Nanobody design against an Actinomycetota DUF2442 domain-containing protein

Target sequence: MSAPYEIRAVEYLGGHRLRLTFADGLVGDVDLAERFAGRVGPMFESLRDADYFARVSIDEELGTIVWPNGADLAPDVLHDQAMSLT

Starting nanobody, numbered sequentially along the chain: QVKLEESGGGLVQAGGSLRLSCAASERRFRYNAMAWFRQAPGAEREFVAVISGSLGRTYYADSVKGRFTISRDNAKVTVYLQMNNLKREDTAVYFCAVFEGVAILISEKDYDYWGQGTQVTVSS

Here is the predicted structure of the unmutated complex.
């Protein structure tokens, strides 16, 4: 059984903006620029660069977005963010 | 300010049990990878166990496998470490850590937020 906040698809919208499609059918946009403007963990340093950020994809086992260096973000947090913008 | 508050440490005889708790201050961490590390005097901090709420997966260091159990109460954003059959080698400060994602990670360098630690002392 999958959680409703699992992410099924991602579309890069430019900058640090993404359109996310969740298992519960929610489609929402998130802007992660502020997330990466301040302190970030060591895996997240490269994500400040928009060209690197654009290399986002879905990891179906994790049920969330991932980047080539192994960084990922908790999908329930992204689901909450996507809901607040509707 | 992210806060991780460990509790449950103390003095225990070898062969005994303790249960550690770590409560996260923010609900946004309820499904993140949450881990325990420990540091004995004069040693490097070492990985103990991790649980990821998104998949419910756990992973244990070989030295504690079969004796320690990590679990989580997602509603309270609290992770637990049940430590059974404690040995003198388990004496250390135990730290709770959280990663912003959900991947299982075993290096201390990968974790974003850390608690202050709770002392576990195992006597013979």
């Amino acid at each position: 059984m999958s959680a409703p906040y699992e992410i099924r698809a991602v579309e890069y919208l430019g900058g640090h903006r993404l359109r996310l499609t969740f298992a519960d059918g929610l489609v929402g946009d998130v802007d992660l620029a502020e997330r990466f403007a301040g302190r970030v963990g060591p895996m997240f340093e490269s994500l400040r660069d928009a060209d690197y950020f654009a290399r986002v994809s879905i990891d179906e086992e994790l049920g969330t977005i991932v980047w080539p260096n192994g960084a990922d973000l908790a999908p329930d947090v992204l689901h909450d963010q996507a809901m607040s913008l509707t | 300010q992210v806060k991780l508050e460990e509790s449950g440490g103390g003095l225990v005889q070898a062969g005994g049990s303790l249960r550690l708790s770590c409560a996260a201050s923010e609900r946004r961490f309820r499904y993140n990878a949450m881990a325990w590390f420990r540091q004995a005097p004069g040693a490097e901090r070492e990985f103990v166990a991790v649980i990821s709420g998104s998949l419910g997966r756990t992973y244990y260091a070989d030295s504690v496998k079969g004796r320690f159990t990590i679990s989580r109460d997602n509603a309270k954003v609290t992770v637990y470490l049940q430590m059974n059959n404690l040995k003198r080698e388990d004496t250390a400060v135990y730290f709770c850590a959280v990663f912003e994602g959900v991947a299982i990670l075993i290096s201390e360098k990968d974790y974003d937020y850390w608690g202050q630690g709770t002392q576990v002392t195992v006597s013979s």

All structures and effects on binding are computed estimates, and none has been tested experimentally.

Round 1. With L105G in CDR3, predicted binding dropped sharply. The binder's L105 had only grazed target M43, yet with glycine there the complex could not be modeled reliably. So light a contact hardly explains the loss; the leucine may also have supported the loop's shape.

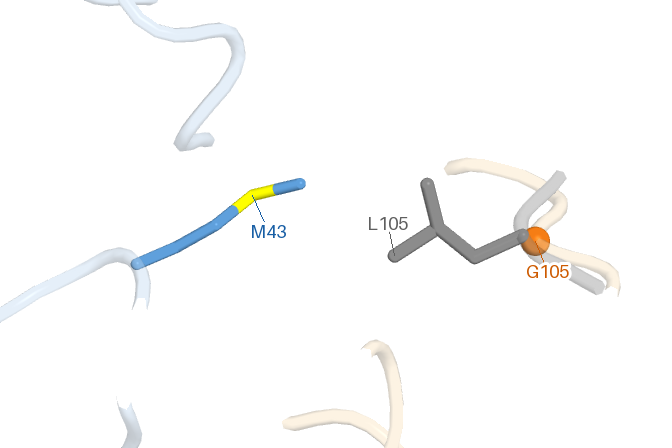
L105G near target M43, with the variant laid onto the earlier pose, the old side chain in gray, the new in orange and target residues in blue. Each close-up shows one of several predicted models, with close polar atoms joined by dashes; the description keeps to bonds found in a majority of the models.

Round 2. Computed affinity after E100D in CDR3 was greatly reduced. The binder's E100 had formed a salt bridge with target R35, rested against F44 and made a backbone-to-backbone hydrogen bond with A74. The variant had no dependable pose. Aspartate keeps the charge but is one carbon shorter, which suggests that reach mattered.

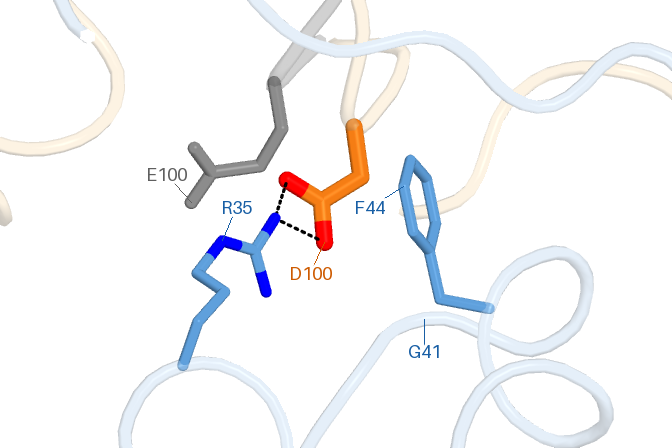
E100D with target R35, G41 and F44.

Round 3. The V102R variant was predicted to bind far worse. The binder's V102, in CDR3, had nestled against target L62 and A74 while its backbone hydrogen-bonded to D72. Arginine left the placement uncertain, probably because a long, charged side chain suited this nonpolar patch poorly.

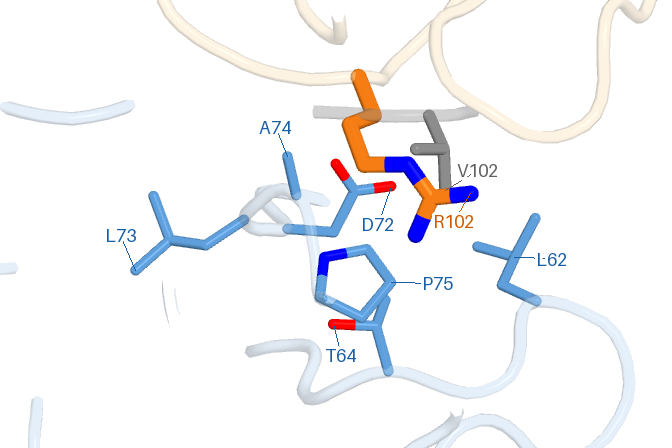
V102R with target L62, D72 and A74.

Round 4. Given S54G in CDR2, modeled binding fell steeply. The binder's S54 had only brushed target Y5, and the variant found no reliable pose. The contacts do not account for this, though glycine may have loosened the loop.

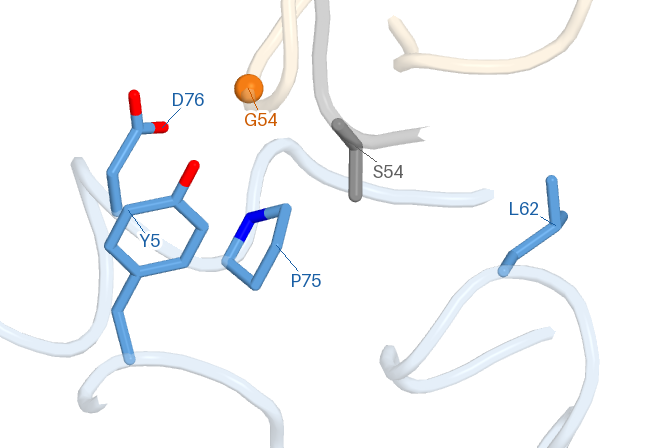
S54G with target Y5 and L62.

Round 5. Predicted affinity improved after L55R in CDR2. The binder's L55 had made no lasting contact, whereas arginine formed a salt bridge with target E6. A long, positive side chain apparently put an idle position to use beside an acidic residue. L55R entered the working design.

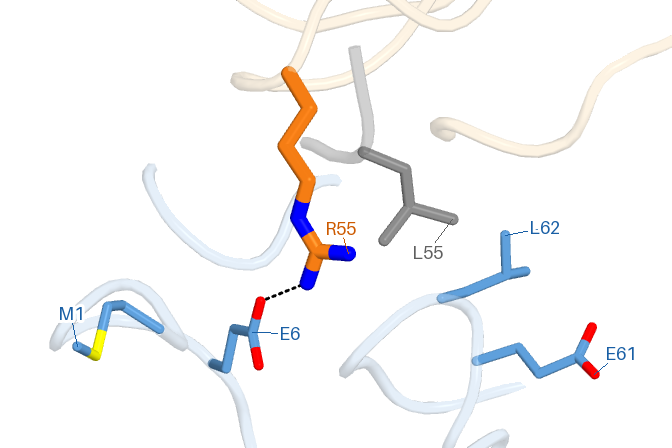
L55R with target E6, E61 and L62.

Round 6. The D112T variant was expected to bind better. Both residues at this CDR3 position lay against target G41, so the contact changes came elsewhere. The binder's R55 gained a hydrogen bond to the backbone of target E61, and its E100 one to the backbone of G41, while its S54 lost one to Y5. The neutral threonine may have let the binder settle more favorably. D112T was carried forward with L55R.

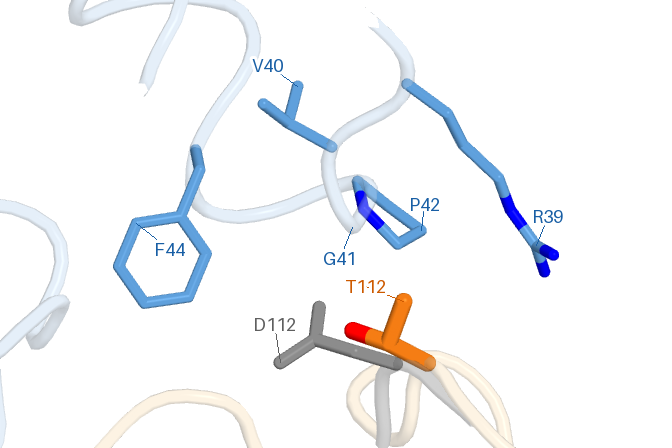
D112T with target R39, V40 and G41.

Round 7. With V102S, computed binding dropped a long way. Serine gave no trustworthy pose, where the binder's valine had fitted against target L62 and A74. Since a small polar residue fared as poorly as arginine, the patch seemed to need a compact hydrophobic group.

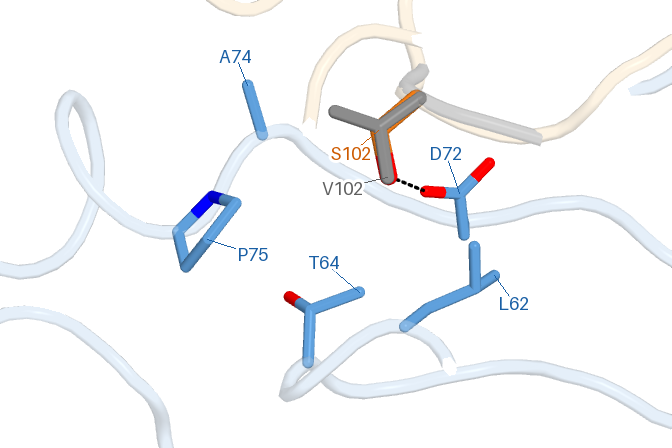
V102S with target L62, D72 and A74.

Round 8. Modeled affinity after D110N in CDR3 was much reduced. The binder's D110 had sat against target M43, which asparagine only skimmed. That change seems small for so large a loss. The two residues are similar in size, so the charge may have helped organize the loop.

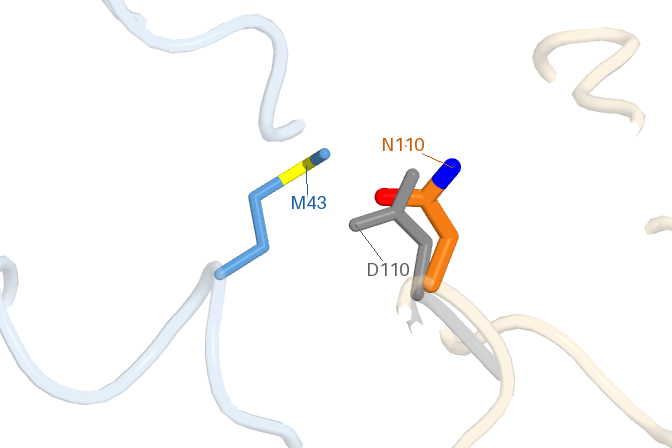
D110N with target M43.

Round 9. The E100W variant was predicted to bind worse. Tryptophan spread across target R35, F36, V40, F44 and L73 and made a backbone-to-backbone hydrogen bond with A74, but gave up glutamate's salt bridge to R35 and hydrogen bond to the G41 backbone. The binder's R30, R55 and T112 also lost their respective links to target D80, E61 and G41. Broader packing apparently made up only partly for these losses.

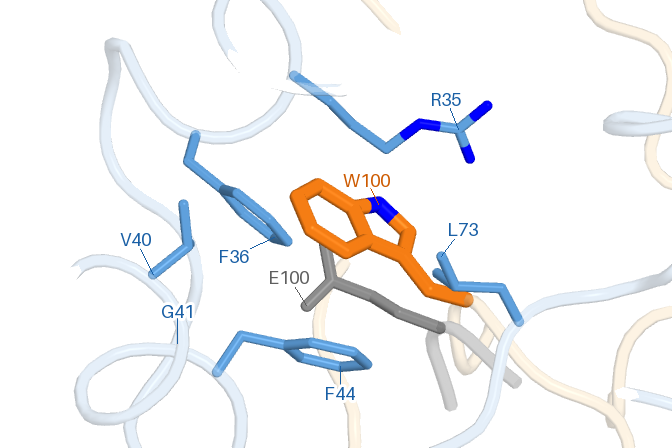
E100W with target R35, F36, V40, F44 and L73.

Round 10. Given R55D, expected binding declined. The binder's R55 had paired with target E6 and hydrogen-bonded to the backbones of E60 and E61; aspartate held no stable contact. Among other shifts, binder R28 came near the like-charged target R35, and binder E100 traded its hydrogen bond with G41 for one with A74. A short, negative residue probably suited this acidic area poorly, consistent with round 5.

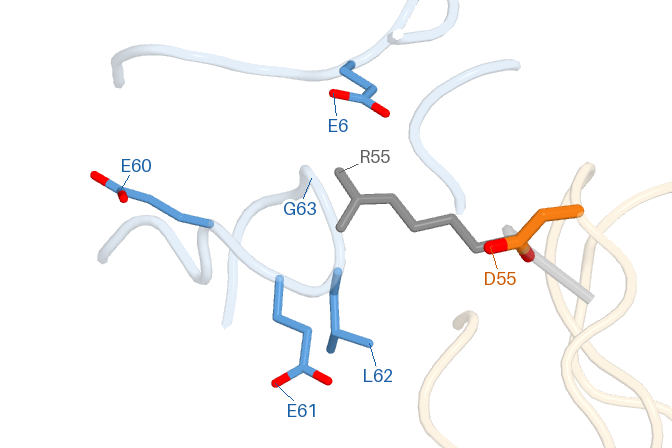
R55D with target E6, E60 and E61.

Round 11. Computed affinity improved after Y31L in CDR1. The binder's tyrosine had leaned on target Y5 and D76. Leucine kept both and added P75, while binder E100 gained contact with target V40. The smaller, branched side chain may have allowed a closer fit. Y31L joined L55R and D112T in the working design.

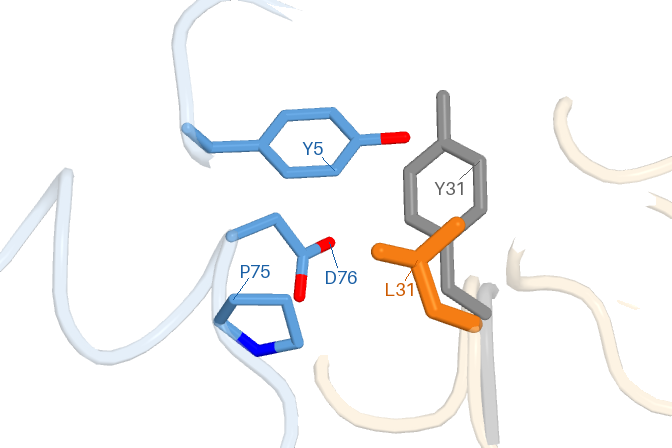
Y31L with target Y5, P75 and D76.

Round 12. The G101R variant was predicted to bind much worse. The binder's G101, in CDR3, had lightly touched target F44 and D72. Arginine pressed against M43 and D72 and hydrogen-bonded to the G70 backbone, but the pose moved. Binder F99 lost target M43, and binder E100 lost both V40 and its R35 salt bridge. The new contacts seemed to come at the neighbors' expense.

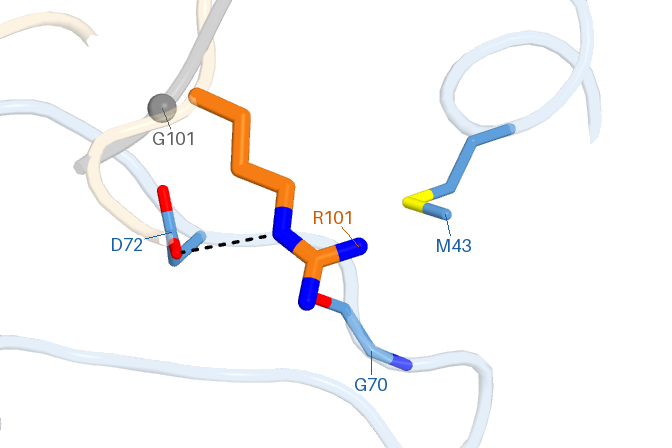
G101R with target M43, G70 and D72.

Round 13. With E100V, modeled binding fell sharply. Valine could supply neither glutamate's salt bridge to target R35 nor its hydrogen bond to the G41 backbone, and no credible pose emerged. Together with aspartate and tryptophan, this suggested that the position needed both length and negative charge.

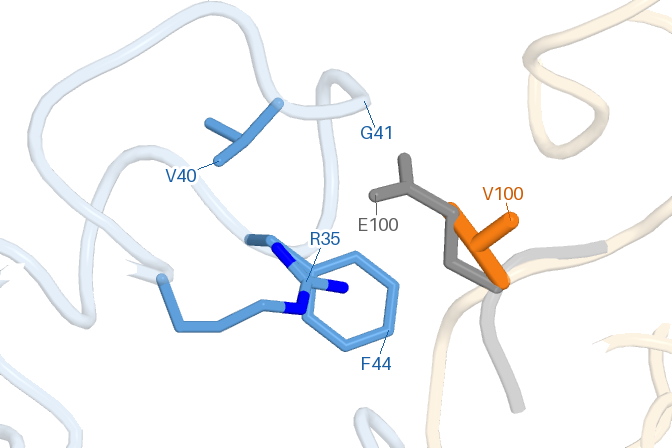
E100V with target R35, V40, G41 and F44, the variant laid onto the earlier pose.

Round 14. Predicted affinity after G101L was greatly reduced. Leucine met target M43, F44, A71 and D72, going well beyond glycine's faint contacts. However, binder F99 lost both M43 and F44, and binder E100 lost V40. Even a hydrophobic side chain appeared to crowd its neighbors off this nonpolar surface.

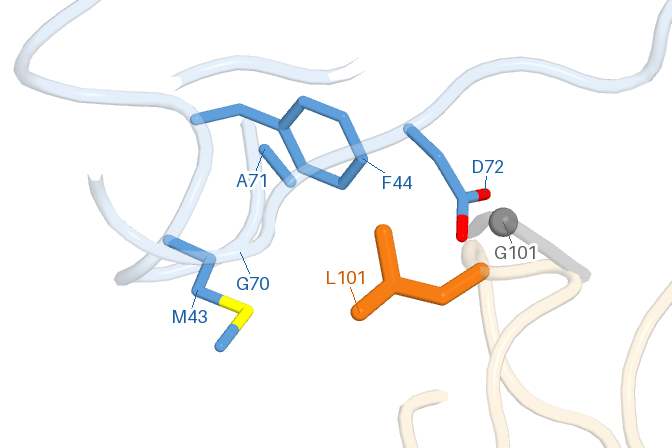
G101L with target M43, F44, A71 and D72.

Round 15. The S54N variant was expected to bind about as well as the working design. The binder's serine now sat at the edge of target L62, and asparagine hydrogen-bonded to that residue's backbone. Binder V102 lost its contact with L62, perhaps offsetting the gain. S54 was retained.

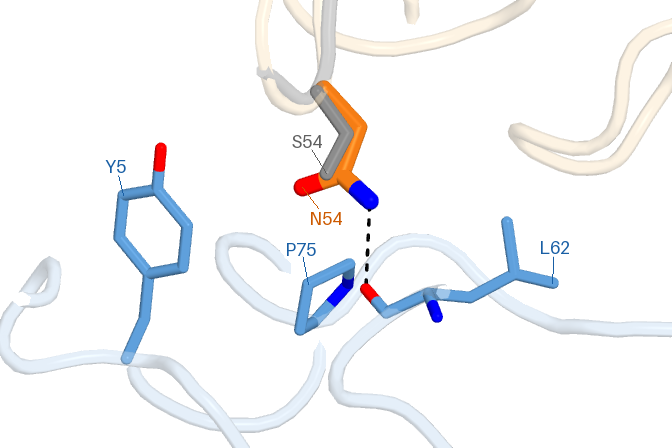
S54N with target Y5, L62 and P75.

Round 16. Given G101N, computed binding dropped steeply. Asparagine hydrogen-bonded to the backbone of target G70 and lay against D72, while the binder's F99, E100 and D110 lost target F44, V40 and M43, respectively. Charged, hydrophobic and polar replacements had all disturbed neighboring contacts, implying that the loop needed glycine's small size or backbone flexibility.

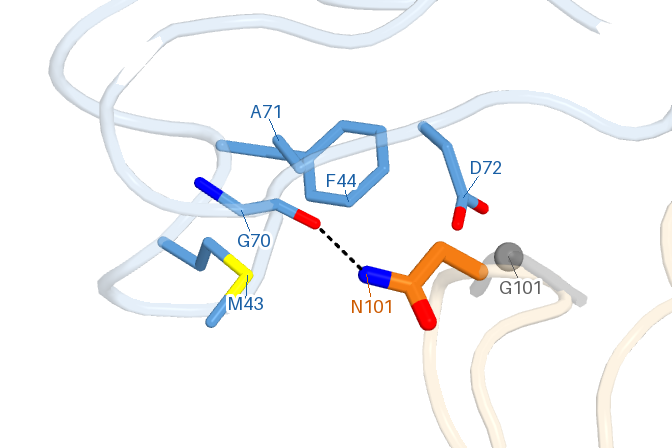
G101N with target M43, F44, G70 and D72.

Round 17. Modeled affinity after R28P in CDR1 was much reduced. The binder's R28 had made only glancing contact with target V77, and proline made none that persisted. Binder E100 gained a backbone hydrogen bond with target A74, but R55 in CDR2 lost its links to target E6, E60 and E61. Proline's rigid backbone may have reshaped CDR1 and altered how the other loops sat.

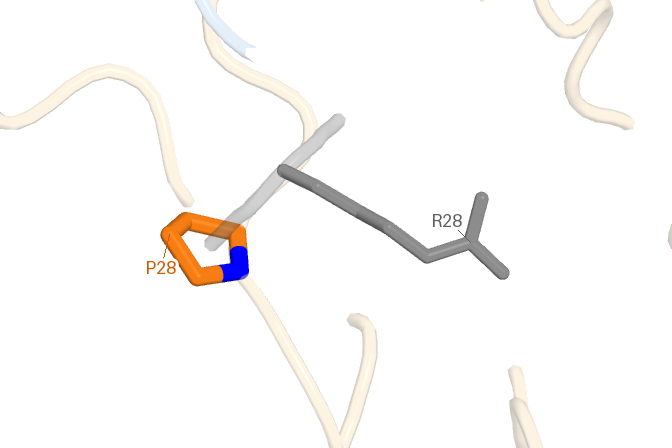
R28P, with the old binder laid onto the new pose and no target residue close enough to be drawn.

The best design was Y31L+L55R+D112T. It was predicted to bind far better than the starting nanobody, and its interface was modeled with confidence.

Final sequence: QVKLEESGGGLVQAGGSLRLSCAASERRFRLNAMAWFRQAPGAEREFVAVISGSRGRTYYADSVKGRFTISRDNAKVTVYLQMNNLKREDTAVYFCAVFEGVAILISEKDYTYWGQGTQVTVSS

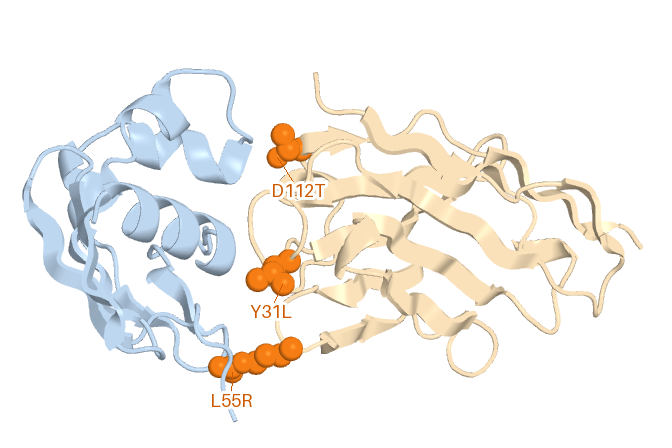
The final complex, with the target in pale blue, the binder in pale orange and the side chains that differ from the start as orange spheres.

On this target, the predictions favored a CDR3 that combined close packing with well-placed polar contacts. The binder's F99 covered target M43 and F44, with binder L105 and D110 also against M43. Position 100 did best as a long, acidic glutamate reaching target R35, V40, F44 and the G41 backbone, and position 101 as glycine. Compact, hydrophobic V102 fitted target L62 and A74, while the backbones of binder V102 and A103 bonded to target D72. Neutral T112 was preferred to aspartate beside target R39 and G41.

In the other loops, the predictions favored positive side chains facing the target's acidic residues: binder R55 with E6, R57 with E61 and R30 with D76, although only position 55 was varied. Leucine at binder position 31 suited target Y5, P75 and D76, and position 54 accepted serine or asparagine.

The models argued against adding a side chain at binder position 101, shortening or neutralizing E100, making 102 polar, making 55 acidic or swapping D110 for asparagine. They also disfavored glycine at 54 or 105 and proline at 28, so even residues with little direct contact deserve caution. New contacts were predicted to help only when the surrounding interface stayed largely intact.